# Fitting a nanobody to the strands of a MaoC-like protein

An arginine stands out on one face of this bacterial MaoC-like domain-containing protein, a positive charge on strands that also display glutamates, a tyrosine and an isoleucine. The binder facing it is a 114-residue nanobody. All structures and binding outcomes here are computed, and none is measured.

Target sequence: MIQAEDRKFVSLRIGEIASFERTIRADDVRAFADLSGDYSPLHMDDDYARSTQFGDRLVHGMFLGSLVSRLVGMHMPGKHALLMKESLEFKKPVRIGDTVRIEGEIMIASPSTHIIELDIRLYAENMLVATGRVHVQVRDE

Starting nanobody: QVQLQESGGGLVQAGGSLRLSCAASGSVSSLSRMGWYRQAPGKQREFVAISKPGIIAYAGSVKGRFTISRDNAKNTVYLQMNSLEPEDTAVYYCNVADDDMSYWGQGTQVTVSA

Folding the sequences together gives this model.
Amino acid sequence: MIQAEDRKFVSLRIGEIASFERTIRADDVRAFADLSGDYSPLHMDDDYARSTQFGDRLVHGMFLGSLVSRLVGMHMPGKHALLMKESLEFKKPVRIGDTVRIEGEIMIASPSTHIIELDIRLYAENMLVATGRVHVQVRDE
Amino acid sequence: QVQLQESGGGLVQAGGSLRLSCAASGSVSSLSRMGWYRQAPGKQREFVAISKPGIIAYAGSVKGRFTISRDNAKNTVYLQMNSLEPEDTAVYYCNVADDDMSYWGQGTQVTVSA
Repeated sequence: MIQAEDRKFVSLRIGEIASFERTIRADDVRAFADLSGDYSPLHMDDDYARSTQFGDRLVHGMFLGSLVSRLVGMHMPGKHALLMKESLEFKKPVRIGDTVRIEGEIMIASPSTHIIELDIRLYAENMLVATGRVHVQVRDE
Repeated sequence: QVQLQESGGGLVQAGGSLRLSCAASGSVSSLSRMGWYRQAPGKQREFVAISKPGIIAYAGSVKGRFTISRDNAKNTVYLQMNSLEPEDTAVYYCNVADDDMSYWGQGTQVTVSA
């Protein structure tokens, strides 16, 4: 089992990047639909999705958003993180079978609040498919 | 399209030094992000260093030991690695990214023996 990183605020540097990859499986999309209740046919119905301009089922945008939660809670800063704000812009669709790489880059670190702000970038097949920003409080305990 | 070729990896004893180079071909601008990542066996690829306009940054584990530099005339980024430790053992990847695409080299092996 992967353990969360143990980063204290004072160790975090502007420009530092954390990242990980995940290949999206059909079972992941089903699990997210089961968890969220989002059974929209664009994600869940092969025949419907084939009839759209996309030609195949798409991964939920908010499943991709949940991977940002992993970046923050496991990779940077890890166990001391409290995610306070997440914004995402979805630029291109992501499909089952794609390998998604999530990057978070520290852009701001406030000594008075211990809040860091990360730029978020998601790549699928090396193409930028989503961008975002998160605000994370790094708890001292 | 951008193609990347890393060089300079190898076997070195702890405390030693290596210099990695990455030559980029194709349409690379001075505004592109160029950097280094590494992947140790059984681990995810991790950030090492980045060079972009106005910013040079390092992972905490390599700060003070590694130096990134860039020659825009040659479209080449370098990683000078000093005071190498066995935990620096990994495949090192060059990365070049812009607003639309992220490109990776094939990687060069760095092995640091105790």

Numbering runs sequentially along each chain, without an antibody scheme. That arginine, the target's Arg121, lies near the binder's Arg33. Every swap is made in the binder, on the running best, which begins as the starting nanobody.

## CDR1, CDR2 and CDR3 against the strands

Is it true that p.Ile50Thr + p.Ala97Leu changes binding very little? No, predicted binding improves, and this candidate becomes the running best. Ile50 only grazes the target's Gly15, whereas Thr50 rests against its Ile17. Ala97 hardly reaches the target's Tyr123, whereas Leu97 meets both that ring and Arg121. The binder's Arg33 trades its hydrogen bond to Tyr123 for contact with the target's Ile17 and a salt bridge to Glu105. Fuller packing probably helps, though neither swap is tested alone.

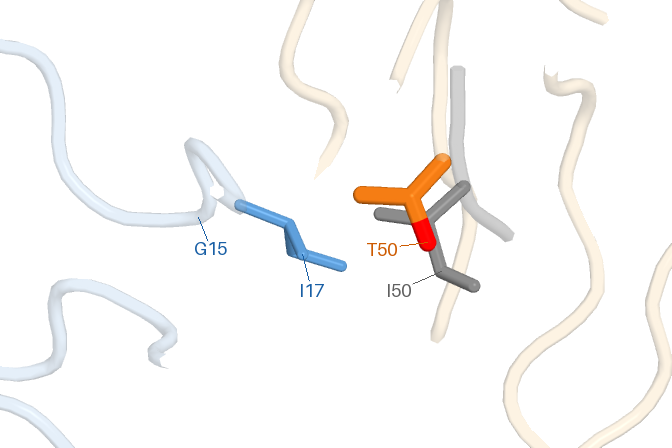
The p.Ile50Thr swap beside target Gly15 and Ile17, with the old side chain gray, the new one orange and target residues blue. Throughout, dashed lines are the polar contacts of just the one model drawn; the text follows the consensus of the predictions, so the two can differ.

Should p.Tyr58Thr + p.Ser102Arg be kept or tossed? Tossed: predicted binding is far worse, with no reliable placement of the binder. Tyr58 only brushes the target's Glu16, but Ser102 sits against its Tyr123 and bonds backbone to backbone with Asn126. A long, positive arginine may suit that spot poorly, though losing Tyr58 could also be responsible.

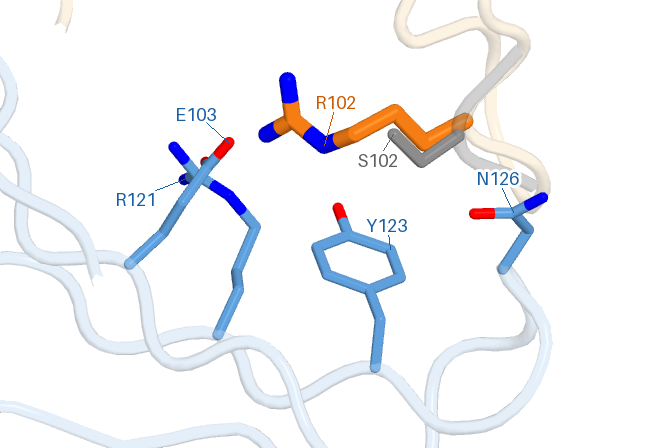
The p.Ser102Arg swap overlaid on the earlier pose, near target Glu103, Arg121, Tyr123 and Asn126.

What does p.Ala57Tyr do to the interaction? It greatly loosens the modelled interaction, leaving no trustworthy arrangement. Ala57 lies against the target's Gly15. Glycine allows a very close approach, so there is probably room for a methyl group but not a ring.

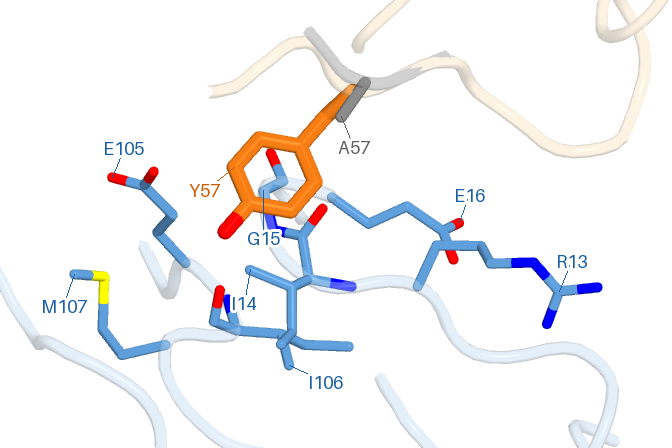
The p.Ala57Tyr swap on the earlier pose, near target Ile14, Gly15 and Glu16.

How is p.Arg33Lys + p.Ala59Lys expected to compare with the running best? Binding is likely much impaired, and the complex becomes uncertain. Arg33 bridges to the target's Glu103 and Glu105 while touching Ile17. Lysine keeps the charge but may not span both acids as arginine's broad tip does. The other lysine, replacing an alanine that skims the target's Glu16, may share the blame.

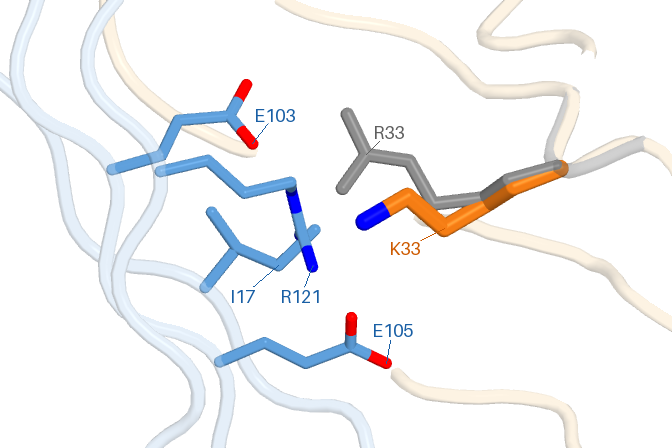
The p.Arg33Lys swap on the earlier pose, with target Ile17, Glu103, Glu105 and Arg121.

True or false: does p.Ile55Arg + p.Tyr58Gln leave binding nearly unchanged? False; predicted binding deteriorates sharply, and no convincing complex forms. Both original residues lightly touch the target's stretch from Ile14 to Glu16. Repulsion from its nearby Arg13 is one possible cause, and loss of the tyrosine is another.

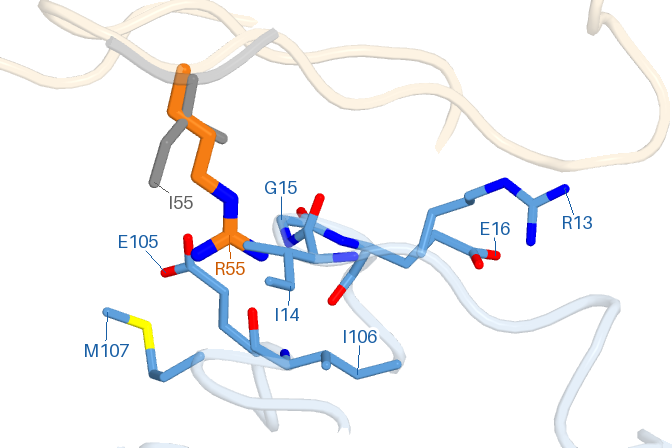
The p.Ile55Arg swap on the earlier pose, near target Arg13, Ile14 and Gly15.

Is p.Ile55Leu + p.Asp100Ile one to keep or toss? Toss it; computed binding worsens greatly. Leu55 sits more fully on the target's Ile14 and Gly15. Ile100 keeps the backbone hydrogen bond to the target's Leu128 but loses aspartate's packing there, and the binder's Arg33 leaves Ile17. Removing an acid near the target's Arg121 may also be costly.

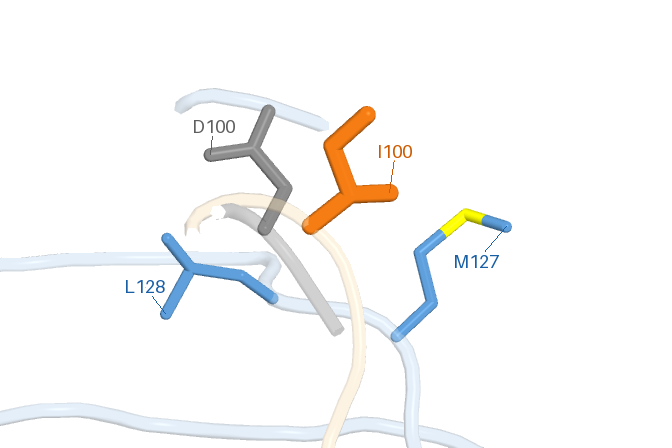
The p.Asp100Ile swap beside target Met127 and Leu128.

## CDR3 and CDR2 at the target's loops

What happens to the interaction with p.Asp98Asn + p.Met101Tyr? It is predicted to tighten, and both swaps carry forward. Position 98 has no stable target contact before or after, and Tyr101 lies on the target's Met127 as methionine does. The binder's Arg33 even loses its bridge to Glu105, so the contacts do not explain the gain.

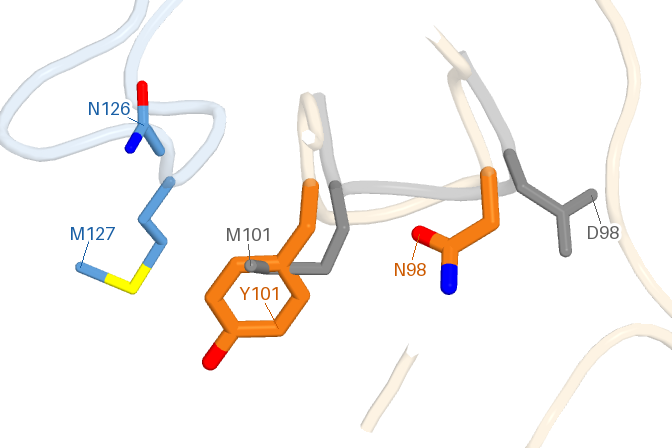
The p.Asp98Asn + p.Met101Tyr swaps with target Asn126 and Met127.

What is the expected outcome of p.Asp99Glu + p.Tyr101Phe? Binding is likely impaired. Position 99 still grazes the target's Leu128, the ring at 101 still meets its Met127, and the binder's Arg33 regains Glu105. Nothing in these contacts accounts for the decline.

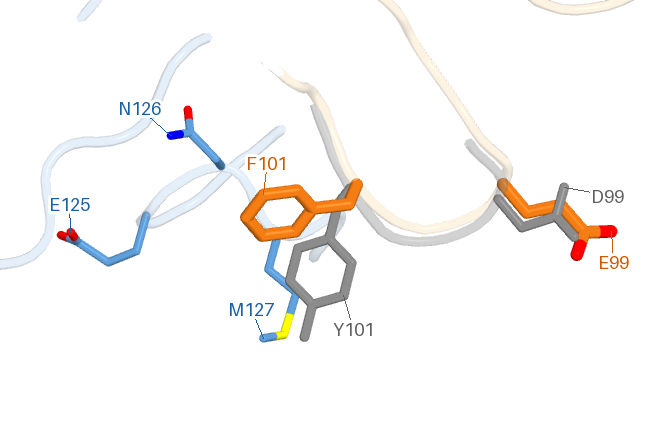
The p.Asp99Glu + p.Tyr101Phe swaps with target Glu125, Asn126 and Met127.

Is it true that p.Thr50Phe + p.Asp100Glu makes little difference? No, predicted binding deteriorates severely, without a dependable pose. Thr50 fits against the target's Ile17, and Asp100 bonds to the backbone of its Leu128. A phenyl ring may overfill the first site, although the longer acid could disturb the second.

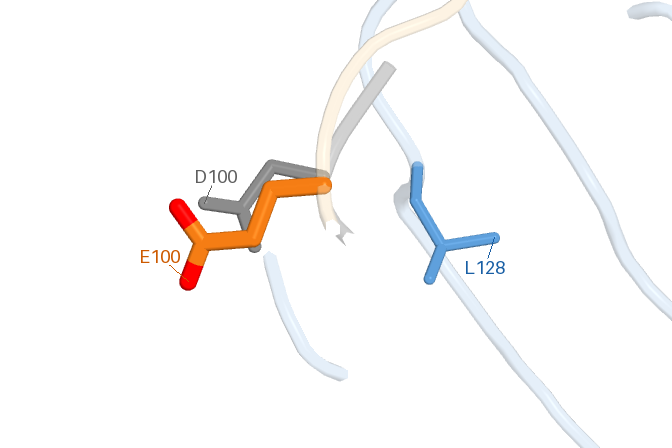
The p.Asp100Glu swap beside target Leu128.

Keep or toss p.Ile55Val? Toss it here; modelled binding worsens. Valine is one carbon smaller, yet both side chains just brush the target's Ile14 and Gly15, so the contacts offer no clear reason.

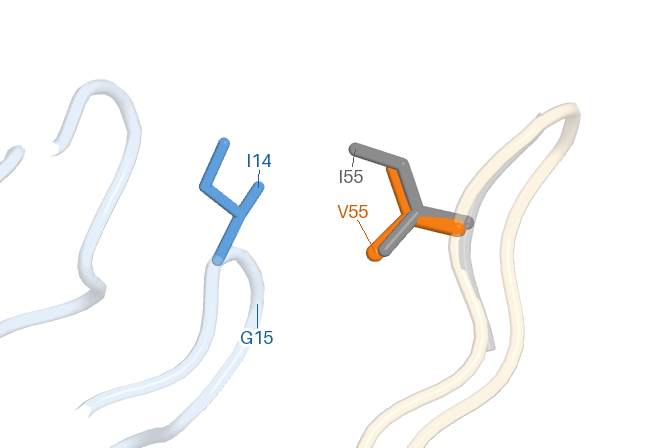
The p.Ile55Val swap beside target Ile14 and Gly15.

What does p.Asp99Arg do to the interaction? Nothing notable; it is predicted to hold, and the running best stays. Either residue scarcely reaches the target's Leu128, suggesting a position peripheral enough to tolerate charge reversal. Added contacts from the binder's Arg33 and Leu97 bring no evident benefit.

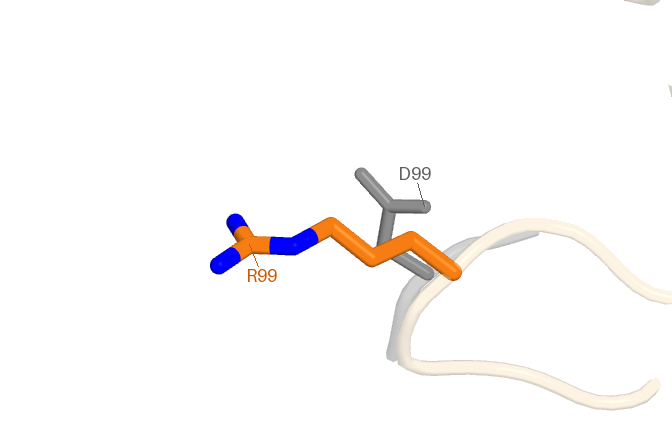
The p.Asp99Arg swap, with no target residue close enough to draw.

How should p.Tyr101Asp + p.Ser102Glu fare against the running best? Binding is likely comparable, and the candidate is not adopted. Glu102 keeps serine's contact with the target's Tyr123 and forms a salt bridge to its Arg101, but also approaches its negative Glu103. Asp101 gives up the target's Met127, and the backbone bonds to its Asn126 and Leu128 disappear. Gains and losses plausibly cancel.

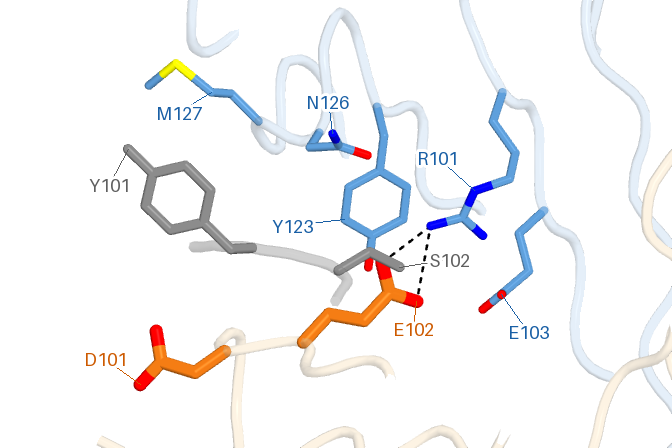
The p.Tyr101Asp + p.Ser102Glu swaps with target Arg101, Glu103, Tyr123 and Met127.

Is it true that p.Asp99Leu changes binding very little? Yes, predicted binding is about the same, and the running best stands. Leucine loses even the faint touch on the target's Leu128, again suggesting that this side chain contributes little.

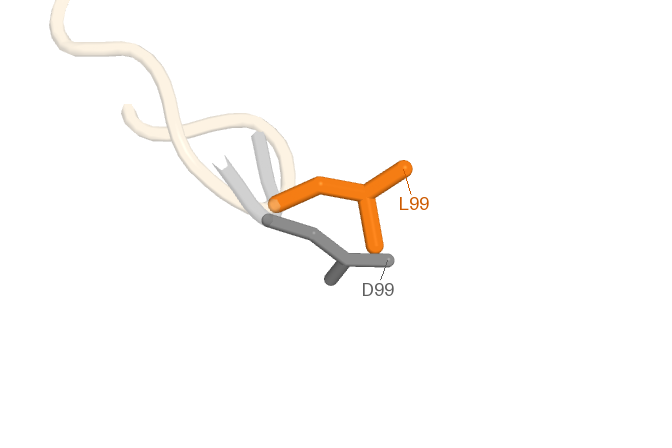
The p.Asp99Leu swap, with no target residue within drawing range.

Should p.Tyr101Leu + p.Ser102Arg be kept? No, computed binding is far worse, and the binder finds no credible position. The replaced residues lie on the target's Met127 and Tyr123. Both candidates with Arg102 fare badly, perhaps through crowding or repulsion near the target's arginines, but each carries a second swap.

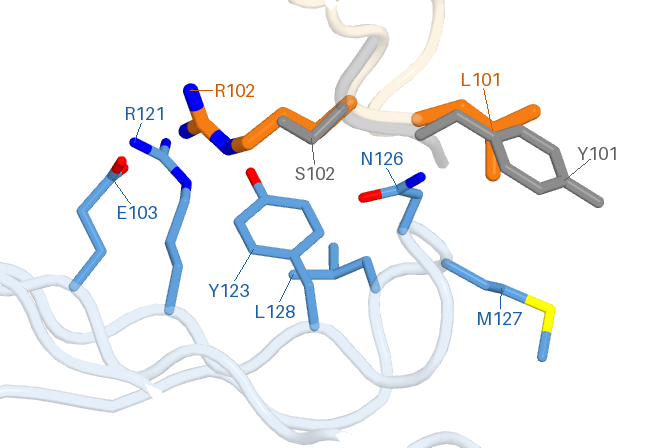
The p.Tyr101Leu + p.Ser102Arg swaps on the earlier pose, near target Arg121, Tyr123 and Met127.

## Both flanks of the interface

How does p.Lys52Pro + p.Tyr58Thr affect the interaction? It loosens the predicted interaction drastically, leaving the pose unresolved. Proline cannot replace the salt bridge from Lys52 to the target's Glu105, and it may distort CDR2. The simultaneous loss of Tyr58 prevents blaming proline alone.

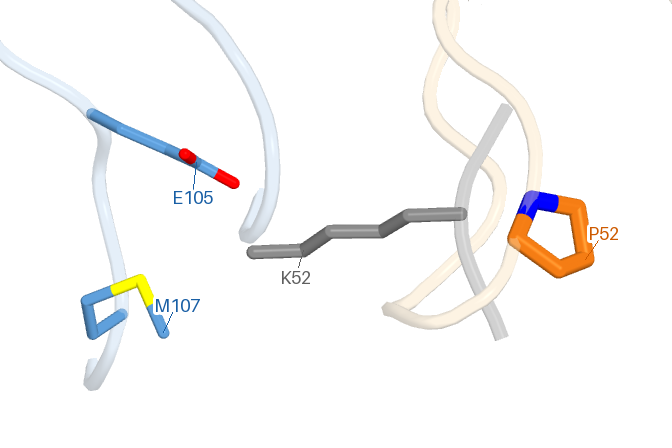
The p.Lys52Pro swap beside target Glu105 and Met107.

What outcome is expected from p.Tyr101Gln? Binding is likely improved, making this the running best. Glutamine leaves the target's Met127 and just skims Leu128, while the binder's Asp100 and Ser102 lose their backbone-to-backbone bonds. In exchange, its Arg33, Ala57 and Leu97 gain contacts with the target's Glu105, Glu16 and Arg121, respectively. A flexible polar residue may let the binder settle differently.

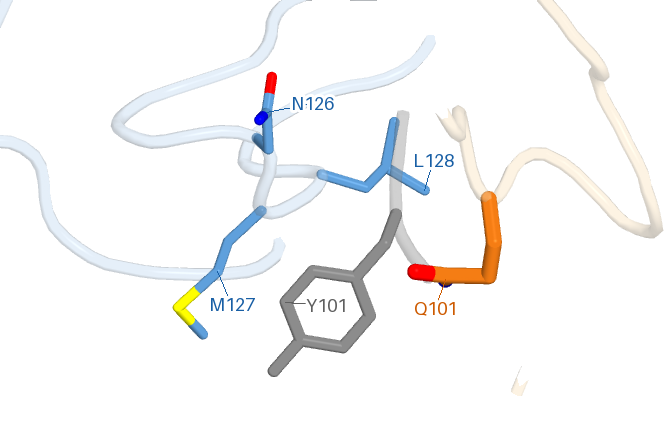
The p.Tyr101Gln swap with target Asn126, Met127 and Leu128.

Is it true that p.Thr50Ile + p.Ile55Val hardly alters binding? No, modelled binding improves, and both swaps are kept. Position 50 shifts from the target's Ile17 to Gly15, Val55 retains contact with its Ile14, and the binder's Asp100 now rests against Arg121. Since valine alone is unfavorable in the earlier candidate, the gain may come from the restored isoleucine or depend on the changed surroundings.

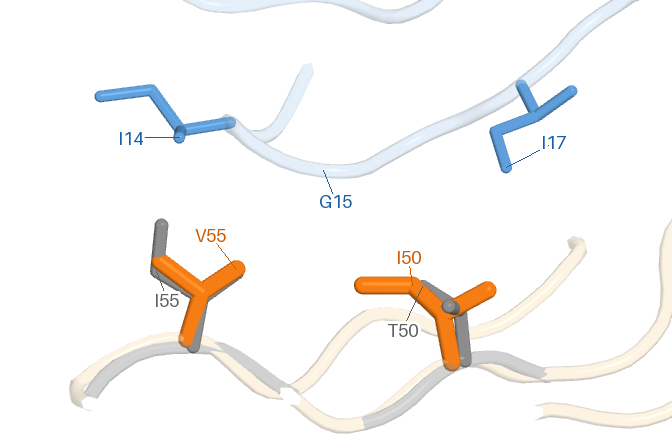
The p.Thr50Ile + p.Ile55Val swaps with target Ile14, Gly15 and Ile17.

Keep or toss p.Tyr58Ser? Toss it; predicted binding worsens greatly. Both residues only graze the target's Glu16, yet the binder's Arg33, Ala57 and Asp100 lose their packing against the target's Ile17, Glu16 and Arg121, respectively. This lone swap suggests that the tyrosine supports the shape of the binding surface.

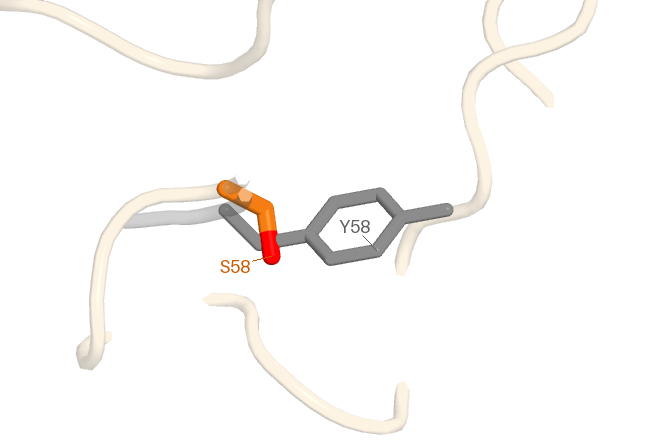
The p.Tyr58Ser swap, with no target residue near enough to show.

## The whole interface

The best design carries p.Ile55Val + p.Ala97Leu + p.Asp98Asn + p.Met101Gln. It is predicted to bind far better than the start, with a confidently modelled interface.

Its sequence: QVQLQESGGGLVQAGGSLRLSCAASGSVSSLSRMGWYRQAPGKQREFVAISKPGVIAYAGSVKGRFTISRDNAKNTVYLQMNSLEPEDTAVYYCNVLNDDQSYWGQGTQVTVSA

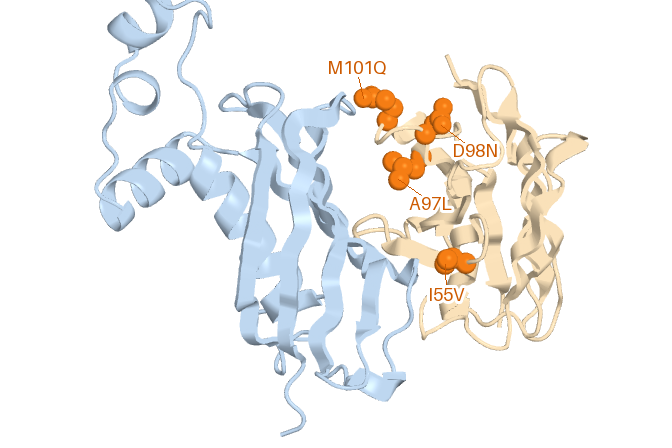
The final complex, with the target pale blue, the binder pale orange and side chains that differ from the start as orange spheres.

The predictions favor a binder that answers the target's Glu103 and Glu105 with positive Arg33 and Lys52, plus a hydrogen bond from Tyr37. They favor meeting the target's Arg121 with nonpolar Leu97 and acidic Asp100, which forms a salt bridge in the final model. Small, polar Ser102 serves the target's Tyr123 and Arg101, and the binder's Trp104 also leans on that arginine.

Along the target's Ile14 to Ile17, the favored surface is nonpolar and closely fitted, made of the binder's Phe47, Ile50, Val55 and a small Ala57, with Tyr58 retained beside them. Glutamine does best among the residues tried at binder position 101, while position 99 tolerates arginine or leucine. The clearest things to avoid are bulk at 57 and loss of the ring at 58. Paired swaps also argue, less directly, against phenylalanine at 50, arginine at 55 or 102, and replacing Arg33, Lys52 or Asp100.